The target is a CheW-like domain-containing protein from Hahella.

Target sequence: MQEVTEVQLLRFSLDEQSYAIELDSIRKVLRTVAICPIPQAPHAICGVINVQGKLLPVVDLRQKFGLPPRPPHIEDRLIWASCTRLDLLLLVDSVDDVFCTTVSESIANGILPSPSAMLKGIASLPDGILLIHDVSALLNLNEQKELRDAMPDH

Starting binder sequence: SEKEEESLEKMIKKLKEFIDKHIDDITLEIFKEYVEFAKDLLKPLNLSKKDKIKILRYFLYEWLDVYEEHGGDADEAKELIEKAVEDIEND

Predicted starting complex, target first:
């Protein structure tokens, strides 16, 4: 028990593969709407959407996870995720459920000191492996700077 | 399961040791060695092919980002990643 942490997770899919982020990072799940492109944005940024008067950048998780690219689809969903000083919309194929599970603390930390993506943990579930991602690490510092420089005036 | 988690922890630890050893000097040859190392560690695990491929892509694309930051050619490295994925799929 001391070596495991109980976490609440939102499970989502990309190309029929399951992934997760911590529920505490999530504000809302939205239907996909038209995404306004931003010239000069980092490659992993699809564009922006106005949500309740706030312009939020849309992250293409397929780019970040090394999956084959595809254009946004009307059946896709947007996960509004918030971490320290950064609000993002995450473009995913579907949002599947919310559940609790345990994750080993030895796995719960990032494996690689890379600024590109940090795995929060891995859970072994009866139906397969679940990668749990750290929203705060989805954009590295360079991507965050490029995004700030490319964003329209707020 | 607990056994699957333990095997995965051992694999992760070995990958981290490799990364720590080479993080400051990443050539294409070192990239290729990591790809083969990750593939070899993952193949014998008691996981579905789908799960093995998901894990392999995560670790190899994570390493790819580091390789690119050191001036590496992403197109050549991506080809190595996808060949390793094919090897798992055909296994």
């Amino acid at each position: 028990m001391q070596e495991v942490t109980e976490v609440q997770l939102l499970r989502f899919s990309l190309d029929e593969q399951s992934y997760a982020i911590e529920l505490d990072s999530i504000r809302k799940v939205l239907r996909t709407v038209a995404i306004c492109p931003i010239p000069q944005a980092p490659h992993a940024i699809c564009g922006v959407i106005n949500v309740q008067g706030k312009l939020l950048p849309v992250v293409d998780l397929r780019q970040k996870f090394g999956l084959p690219p595809r254009p946004p689809h009307i059946e896709d969903r947007l996960i509004w995720a918030s971490c320290t000083r950064l609000d993002l919309l995450l473009l995913v194929d579907s949002v599947d459920d919310v559940f609790c599970t345990t994750v080993s603390e030895s796995i719960a930390n990032g494996i690689l000191p890379s600024p590109s993506a940090m795995l929060k943990g891995i859970a072994s579930l009866p139906d397969g492996i679940l990668l749990i991602h750290d929203v705060s690490a989805l954009l590295n510092l360079n991507e965050q700077k490029e995004l700030r420089d490319a964003m329209p005036d707020h | 399961s607990e056994k699957e988690e333990e095997s995965l922890e051992k694999m992760i630890k070995k990958l981290k040791e490799f990364i720590d050893k080479h993080i400051d000097d990443i050539t294409l040859e070192i990239f290729k060695e990591y790809v083969e190392f990750a593939k070899d560690l993952l193949k014998p695990l008691n996981l579905s092919k789908k799960d093995k491929i998901k894990i392999l892509r995560y670790f190899l694309y994570e390493w790819l980002d580091v390789y690119e930051e050191h001036g590496g050619d992403a197109d050549e490295a991506k080809e190595l990643i996808e060949k390793a994925v094919e090897d798992i799929e055909n296994d």

All structures and effects on binding described here are computed, not measured by experiment.

## Mutant 1: S1N/D65E

When S1N/D65E is introduced into the starting design, predicted binding holds steady. At the binder's N-terminus, N1 loses the backbone hydrogen bond that S1 makes to target S124. On binder helix 3, the longer E65 forms a salt bridge with target K64, but it also approaches the negative charge of target E143. These gains and losses may cancel, and neither mutation is kept.

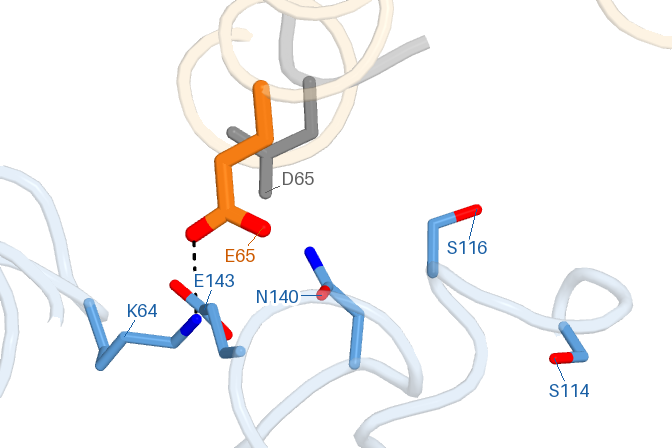
D65E near target K64, N140 and E143, with the old side chain gray, the new one orange and target residues blue. These views use one predicted model apiece and draw its polar contacts as dashes; only those that persist from model to model count as bonds in the text.

## Mutant 2: L8V/K16I/Y58L

L8V/K16I/Y58L appears to have no effect on predicted binding. On binder helix 1, V8 still rests against target I122, and I16 meets target P113. On helix 3, L58 gives up the tyrosine's hydrogen bond to the target L119 backbone but lies against target F65, M118, L119 and H133 as the binder shifts. New nonpolar contacts may offset the losses, and the starting design stays.

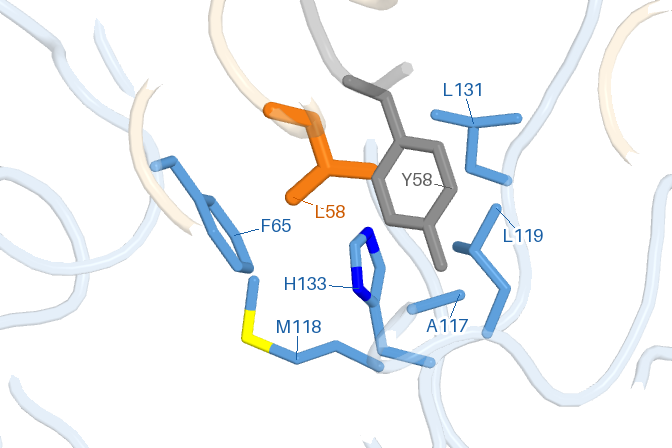
Y58L among target F65, M118, L119, L131 and H133.

## Mutant 3: Y58T

Following Y58T, the complex shows essentially unchanged binding in the prediction. Threonine retains contact with target L119 and L131, losing H133 and the hydrogen bond to the L119 backbone. The binder resettles, bringing its F59 against target P115 and L119. The aromatic ring at position 58 thus seems dispensable, though this mutant is not adopted.

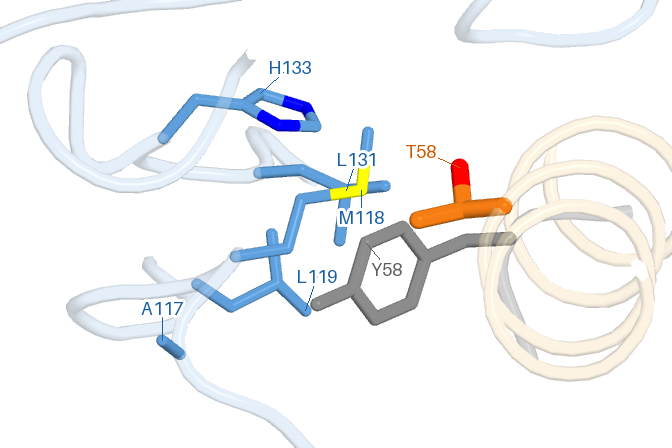
Y58T beside target L119, L131 and H133.

## Mutant 4: L8F/E69Y

What is modeled here is L8F/E69Y, and it appears to impair binding. In the starting binder, L8 sits against target I122, while E69 on helix 3 has no lasting partner. The mutant cannot be placed reliably on the target, so its contacts offer no explanation and neither mutation can be singled out. Both are dropped.

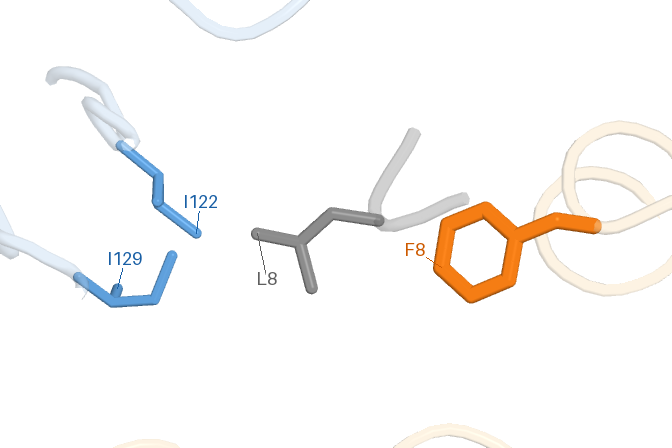
L8F near target I122 and I129, with the mutant laid onto the earlier design's pose.

## Mutant 5: I55V/E69R

Where I55V/E69R is made, the binder's predicted affinity is preserved. On helix 3, V55 is one carbon smaller than isoleucine yet still reaches target I129. Binder R69 only grazes target S114 and N140, so the reversed charge finds no firm partner. The starting design remains the best design so far.

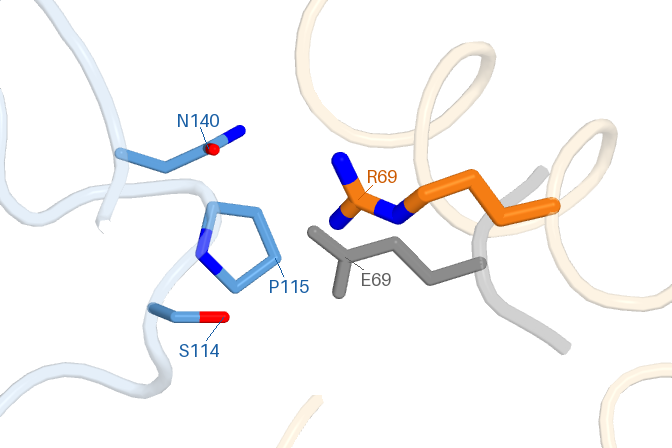
E69R near target S114, P115 and N140.

## Mutant 6: D65N

The D65N mutant is compared with the best design so far, and its predicted binding is judged equivalent. The neutral amide merely brushes target K64. Elsewhere, binder E69 gains a hydrogen bond to target N140 while binder E9 loses one to target S104, possibly an even trade. This mutant is set aside.

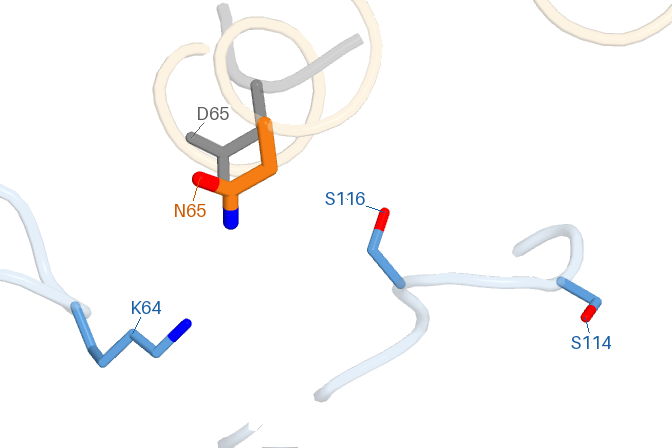
D65N near target K64, S114 and S116.

## Mutant 7: E5Q/I12L/K54V

When E5Q/I12L/K54V is introduced, predicted binding improves. On binder helix 1, E5 simply leans on target S124, whereas Q5, whose amide can both donate and accept, hydrogen-bonds to the backbone of target I122 and S124. Binder residue 12 moves from target I111 to I122.

On helix 3, V54 keeps contact with target Q17 and I129 but gives up Y19, L131 and the lysine's hydrogen bonds to the target backbone. The new bonds and packing may outweigh that loss, although no single mutation can be credited. All three are carried forward.

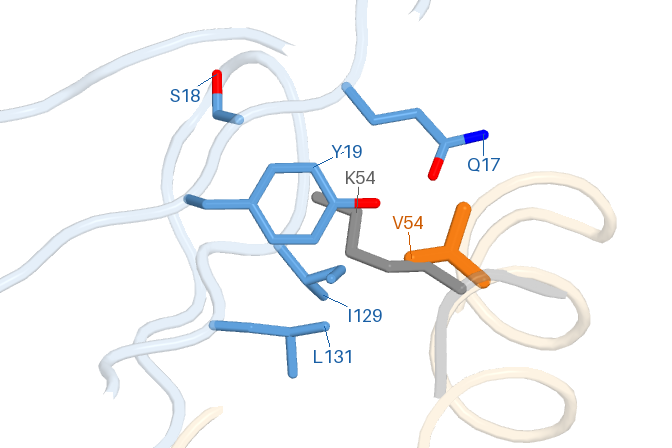
K54V among target Q17, S18, Y19, I129 and L131.

## Mutant 8: E62D/D65N

E62D/D65N appears to improve modeled binding. On binder helix 3, E62 only rests on target S116, but the shorter D62 hydrogen-bonds to target S114 and S116, including the S116 backbone. Serine hydroxyls and backbone amides are natural partners for a carboxylate. The binder also shifts, setting its L12, L15 and K16 against target P113.

Binder N65 still only skims target K64, and D65N alone is neutral in the starting design, which points toward E62D without proving it responsible. Both mutations are kept.

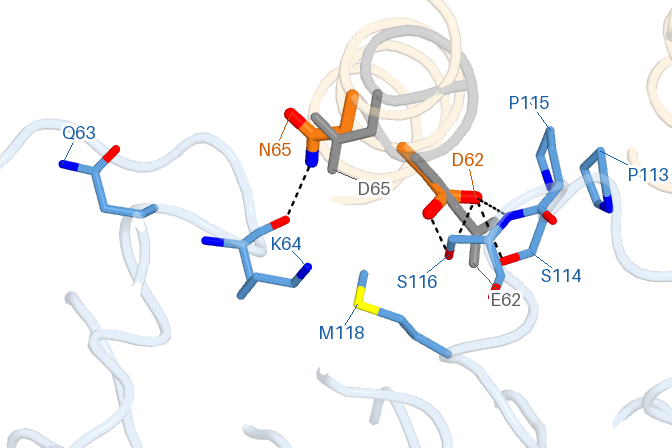
E62D and D65N with target K64, P113, S114 and S116.

## Mutant 9: E4N/L12E/K16Q

Following E4N/L12E/K16Q, the complex shows severely impaired binding in the prediction. Binder residue 4 hardly engages target S124 in either form. E12 places a carboxylate against nonpolar target L112 and I122, and Q16 retains only P113 from the lysine's contacts along target G110 to P113. Stripping water from a charge in a greasy site is a plausible cost, but the three effects are not separated. The mutant is discarded.

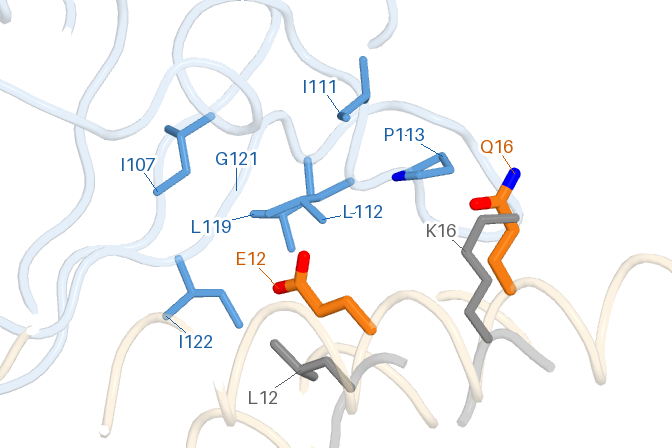
L12E and K16Q near target I111, L112, P113 and I122.

## Mutant 10: V66I

The mutation modeled here is V66I, and it appears to enhance binding. Its own contacts do not explain why: V66 on binder helix 3 touches target P115, whereas I66 has no consistent partner. The benefit may be indirect, since binder L12 exchanges target P113 for P115 and I122, and binder E9 meets target L112. V66I is carried forward.

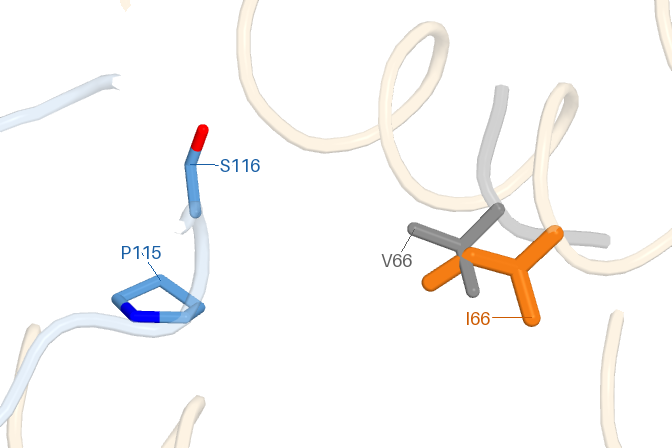
V66I beside target P115 and S116.

## Mutant 11: K13E

Where K13E is made, predicted affinity falls sharply. K13 on binder helix 1 lies against target P113, but E13 makes no stable contact, and binder I55 also loses target I122. Lysine's long aliphatic stem may suit the proline ring better than a shorter acidic side chain does, and the charge reversal could matter too. K13 stays.

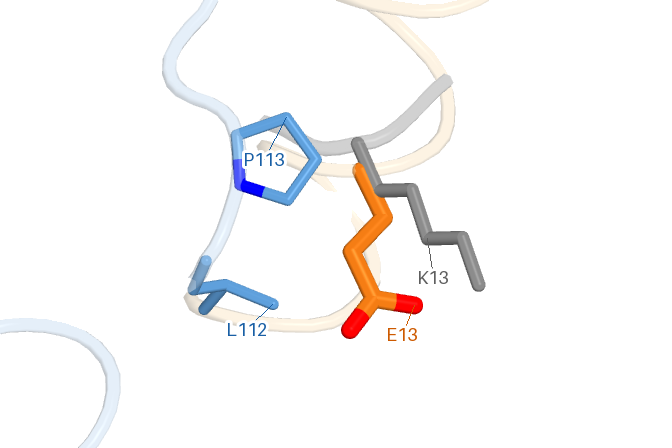
K13E near target L112 and P113.

## Mutant 12: I55L/Y58T/E69G

The I55L/Y58T/E69G mutant is weighed against the best design so far, and its predicted binding is judged better. Binder L55 keeps target I122 and I129, T58 narrows the tyrosine's broad footprint to target L119 and L131, and the G69 backbone hydrogen-bonds to target N142. The binder shifts, with its R57 bonding to the target G66 backbone and its Y61 and D62 meeting target F65 and A117, respectively.

Smaller side chains may let helix 3 settle more favorably. Y58T alone is neutral in the starting design, so any benefit it brings seems to depend on context. All three are kept.

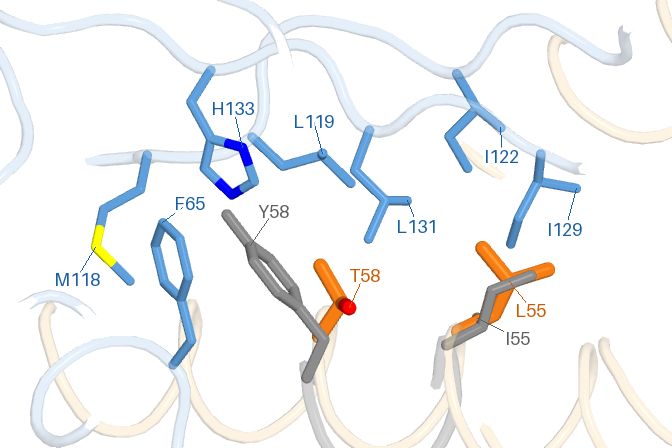
Y58T and I55L among target L119, I122, I129 and L131.

## Mutant 13: K13L/D51I/D62W

When K13L/D51I/D62W is introduced, predicted binding declines steeply. Binder residue 13 now has little contact to lose, and I51 on helix 3 keeps target I129 while adding G128. Binder D62, however, has come to hydrogen-bond to the backbone of target M118 and L119. W62 covers target P115, A117 and M118 without those bonds. Their loss is a likely cause, though it is not isolated, and none of the mutations is kept.

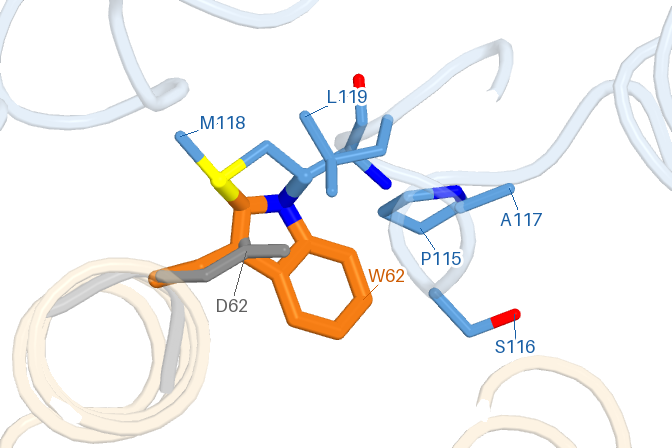
D62W against target P115, A117, M118 and L119.

## Mutant 14: K16N

K16N appears to leave computed binding as it is. Asparagine touches target P113 just as lysine does, while binder I19 and D20 pick up target S114. In this arrangement, the contact seems not to require a positive charge. K16 is retained.

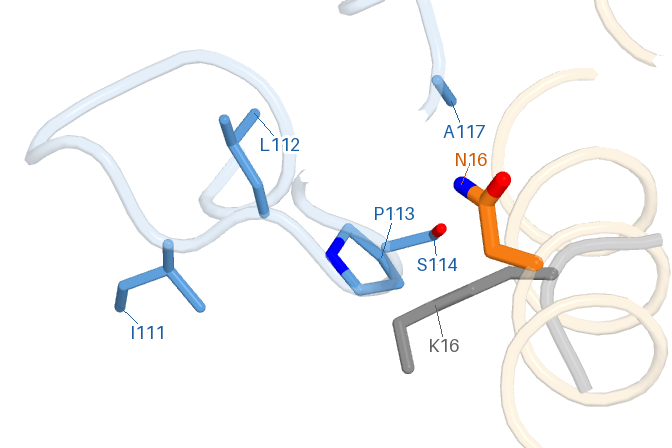
K16N near target L112, P113 and S114.

## Mutant 15: K78E

Following K78E, the modeled complex shows about the same binding. K78 on binder helix 4 only brushes target Q63, and E78 has no regular partner. The position is probably too peripheral for its charge to matter, and the mutation is left out.

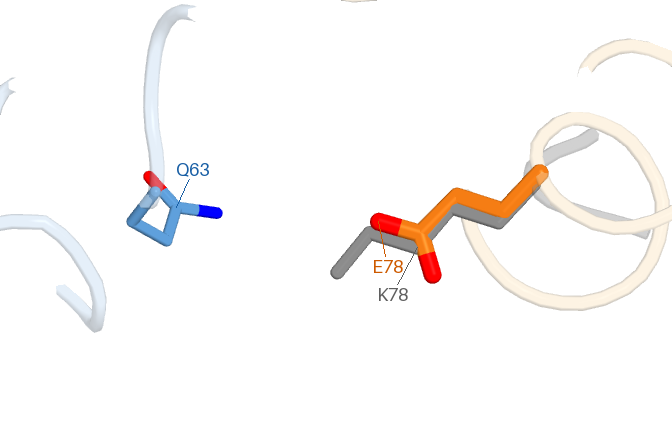
K78E near target Q63.

## Mutant 16: L12V/F59M/E68S

What is modeled in this case is L12V/F59M/E68S, and it appears to weaken binding. Binder V12 keeps target I122 but no longer reaches L112 or G121. On helix 3, F59 presses against target L119 and I122, whereas M59 scarcely meets L119. Binder S68 removes a like-charge pairing with target E143 and adds a hydrogen bond to target N140, but this apparently cannot make up for thinner hydrophobic packing. The mutant is dropped.

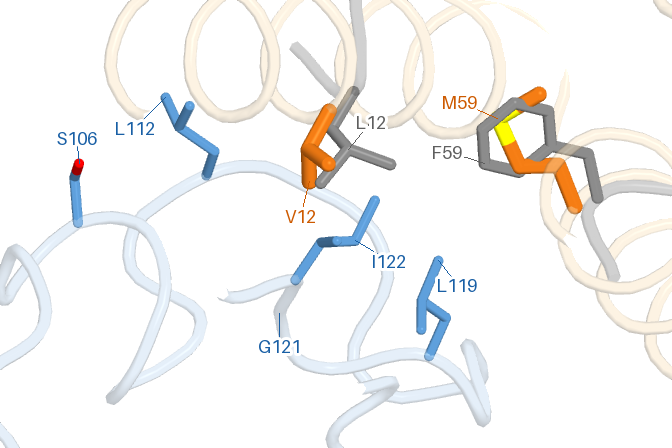
L12V and F59M among target L112, L119, G121 and I122.

## Mutant 17: E9N

Where E9N is made, predicted affinity climbs. E9 on binder helix 1 has no persistent contact at this stage, while N9 hydrogen-bonds to the target S106 backbone and rests against target G110. Nearby, binder Q5 gains target S106 and I107, and binder L8 gains target S124. The short, neutral amide seems to let this end of the helix fit more closely. E9N is kept.

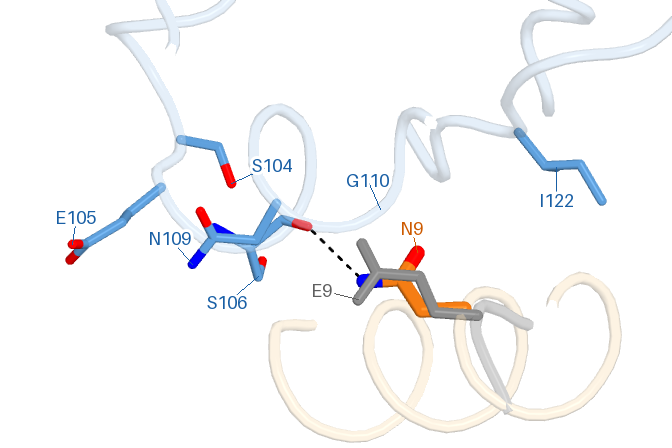
E9N near target S106, N109 and G110.

## What the predictions favor

The best design overall carries E5Q/E9N/I12L/K54V/I55L/Y58T/E62D/D65N/V66I/E69G. It is predicted to bind far better than the starting design, with a confidently modeled interface.

Final binder sequence: SEKEQESLNKMLKKLKEFIDKHIDDITLEIFKEYVEFAKDLLKPLNLSKKDKIVLLRTFLYDWLNIYEGHGGDADEAKELIEKAVEDIEND

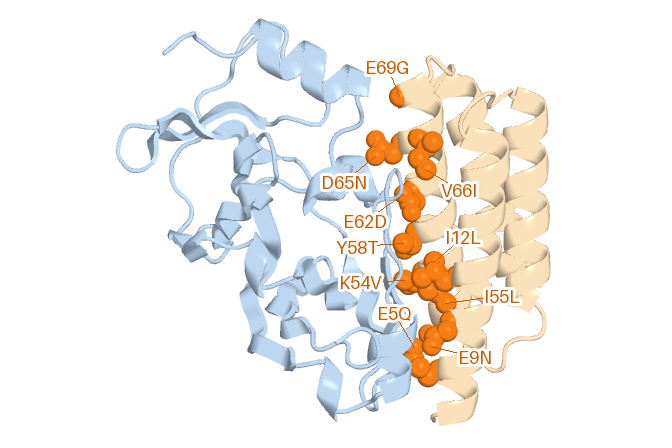
The final complex, with the target pale blue, the binder pale orange and side chains that differ from the start as orange spheres.

The predictions favor a hydrophobic center built from binder helices 1 and 3. Binder L8, L12, V54, L55 and F59 together cover target L112, L119, I122 and I129. Binder position 58 tolerates tyrosine, leucine or threonine, so it needs no ring.

Around that center, they favor polar side chains that reach the target's backbone. Binder Q5 bonds to target I122 and S124, binder N9 to target S106, and binder D62 to target M118 and L119. Farther along helix 3, binder N65 bonds to target K64, A137 and N140, and the backbone of binder G69 reaches target N142.

The predictions disfavor glutamate at binder position 13. With less certainty, because these mutations come in groups, they also argue against the L8F/E69Y pair, an acidic or smaller residue at position 12, methionine in place of F59, and a bulky aromatic in place of the backbone-binding D62.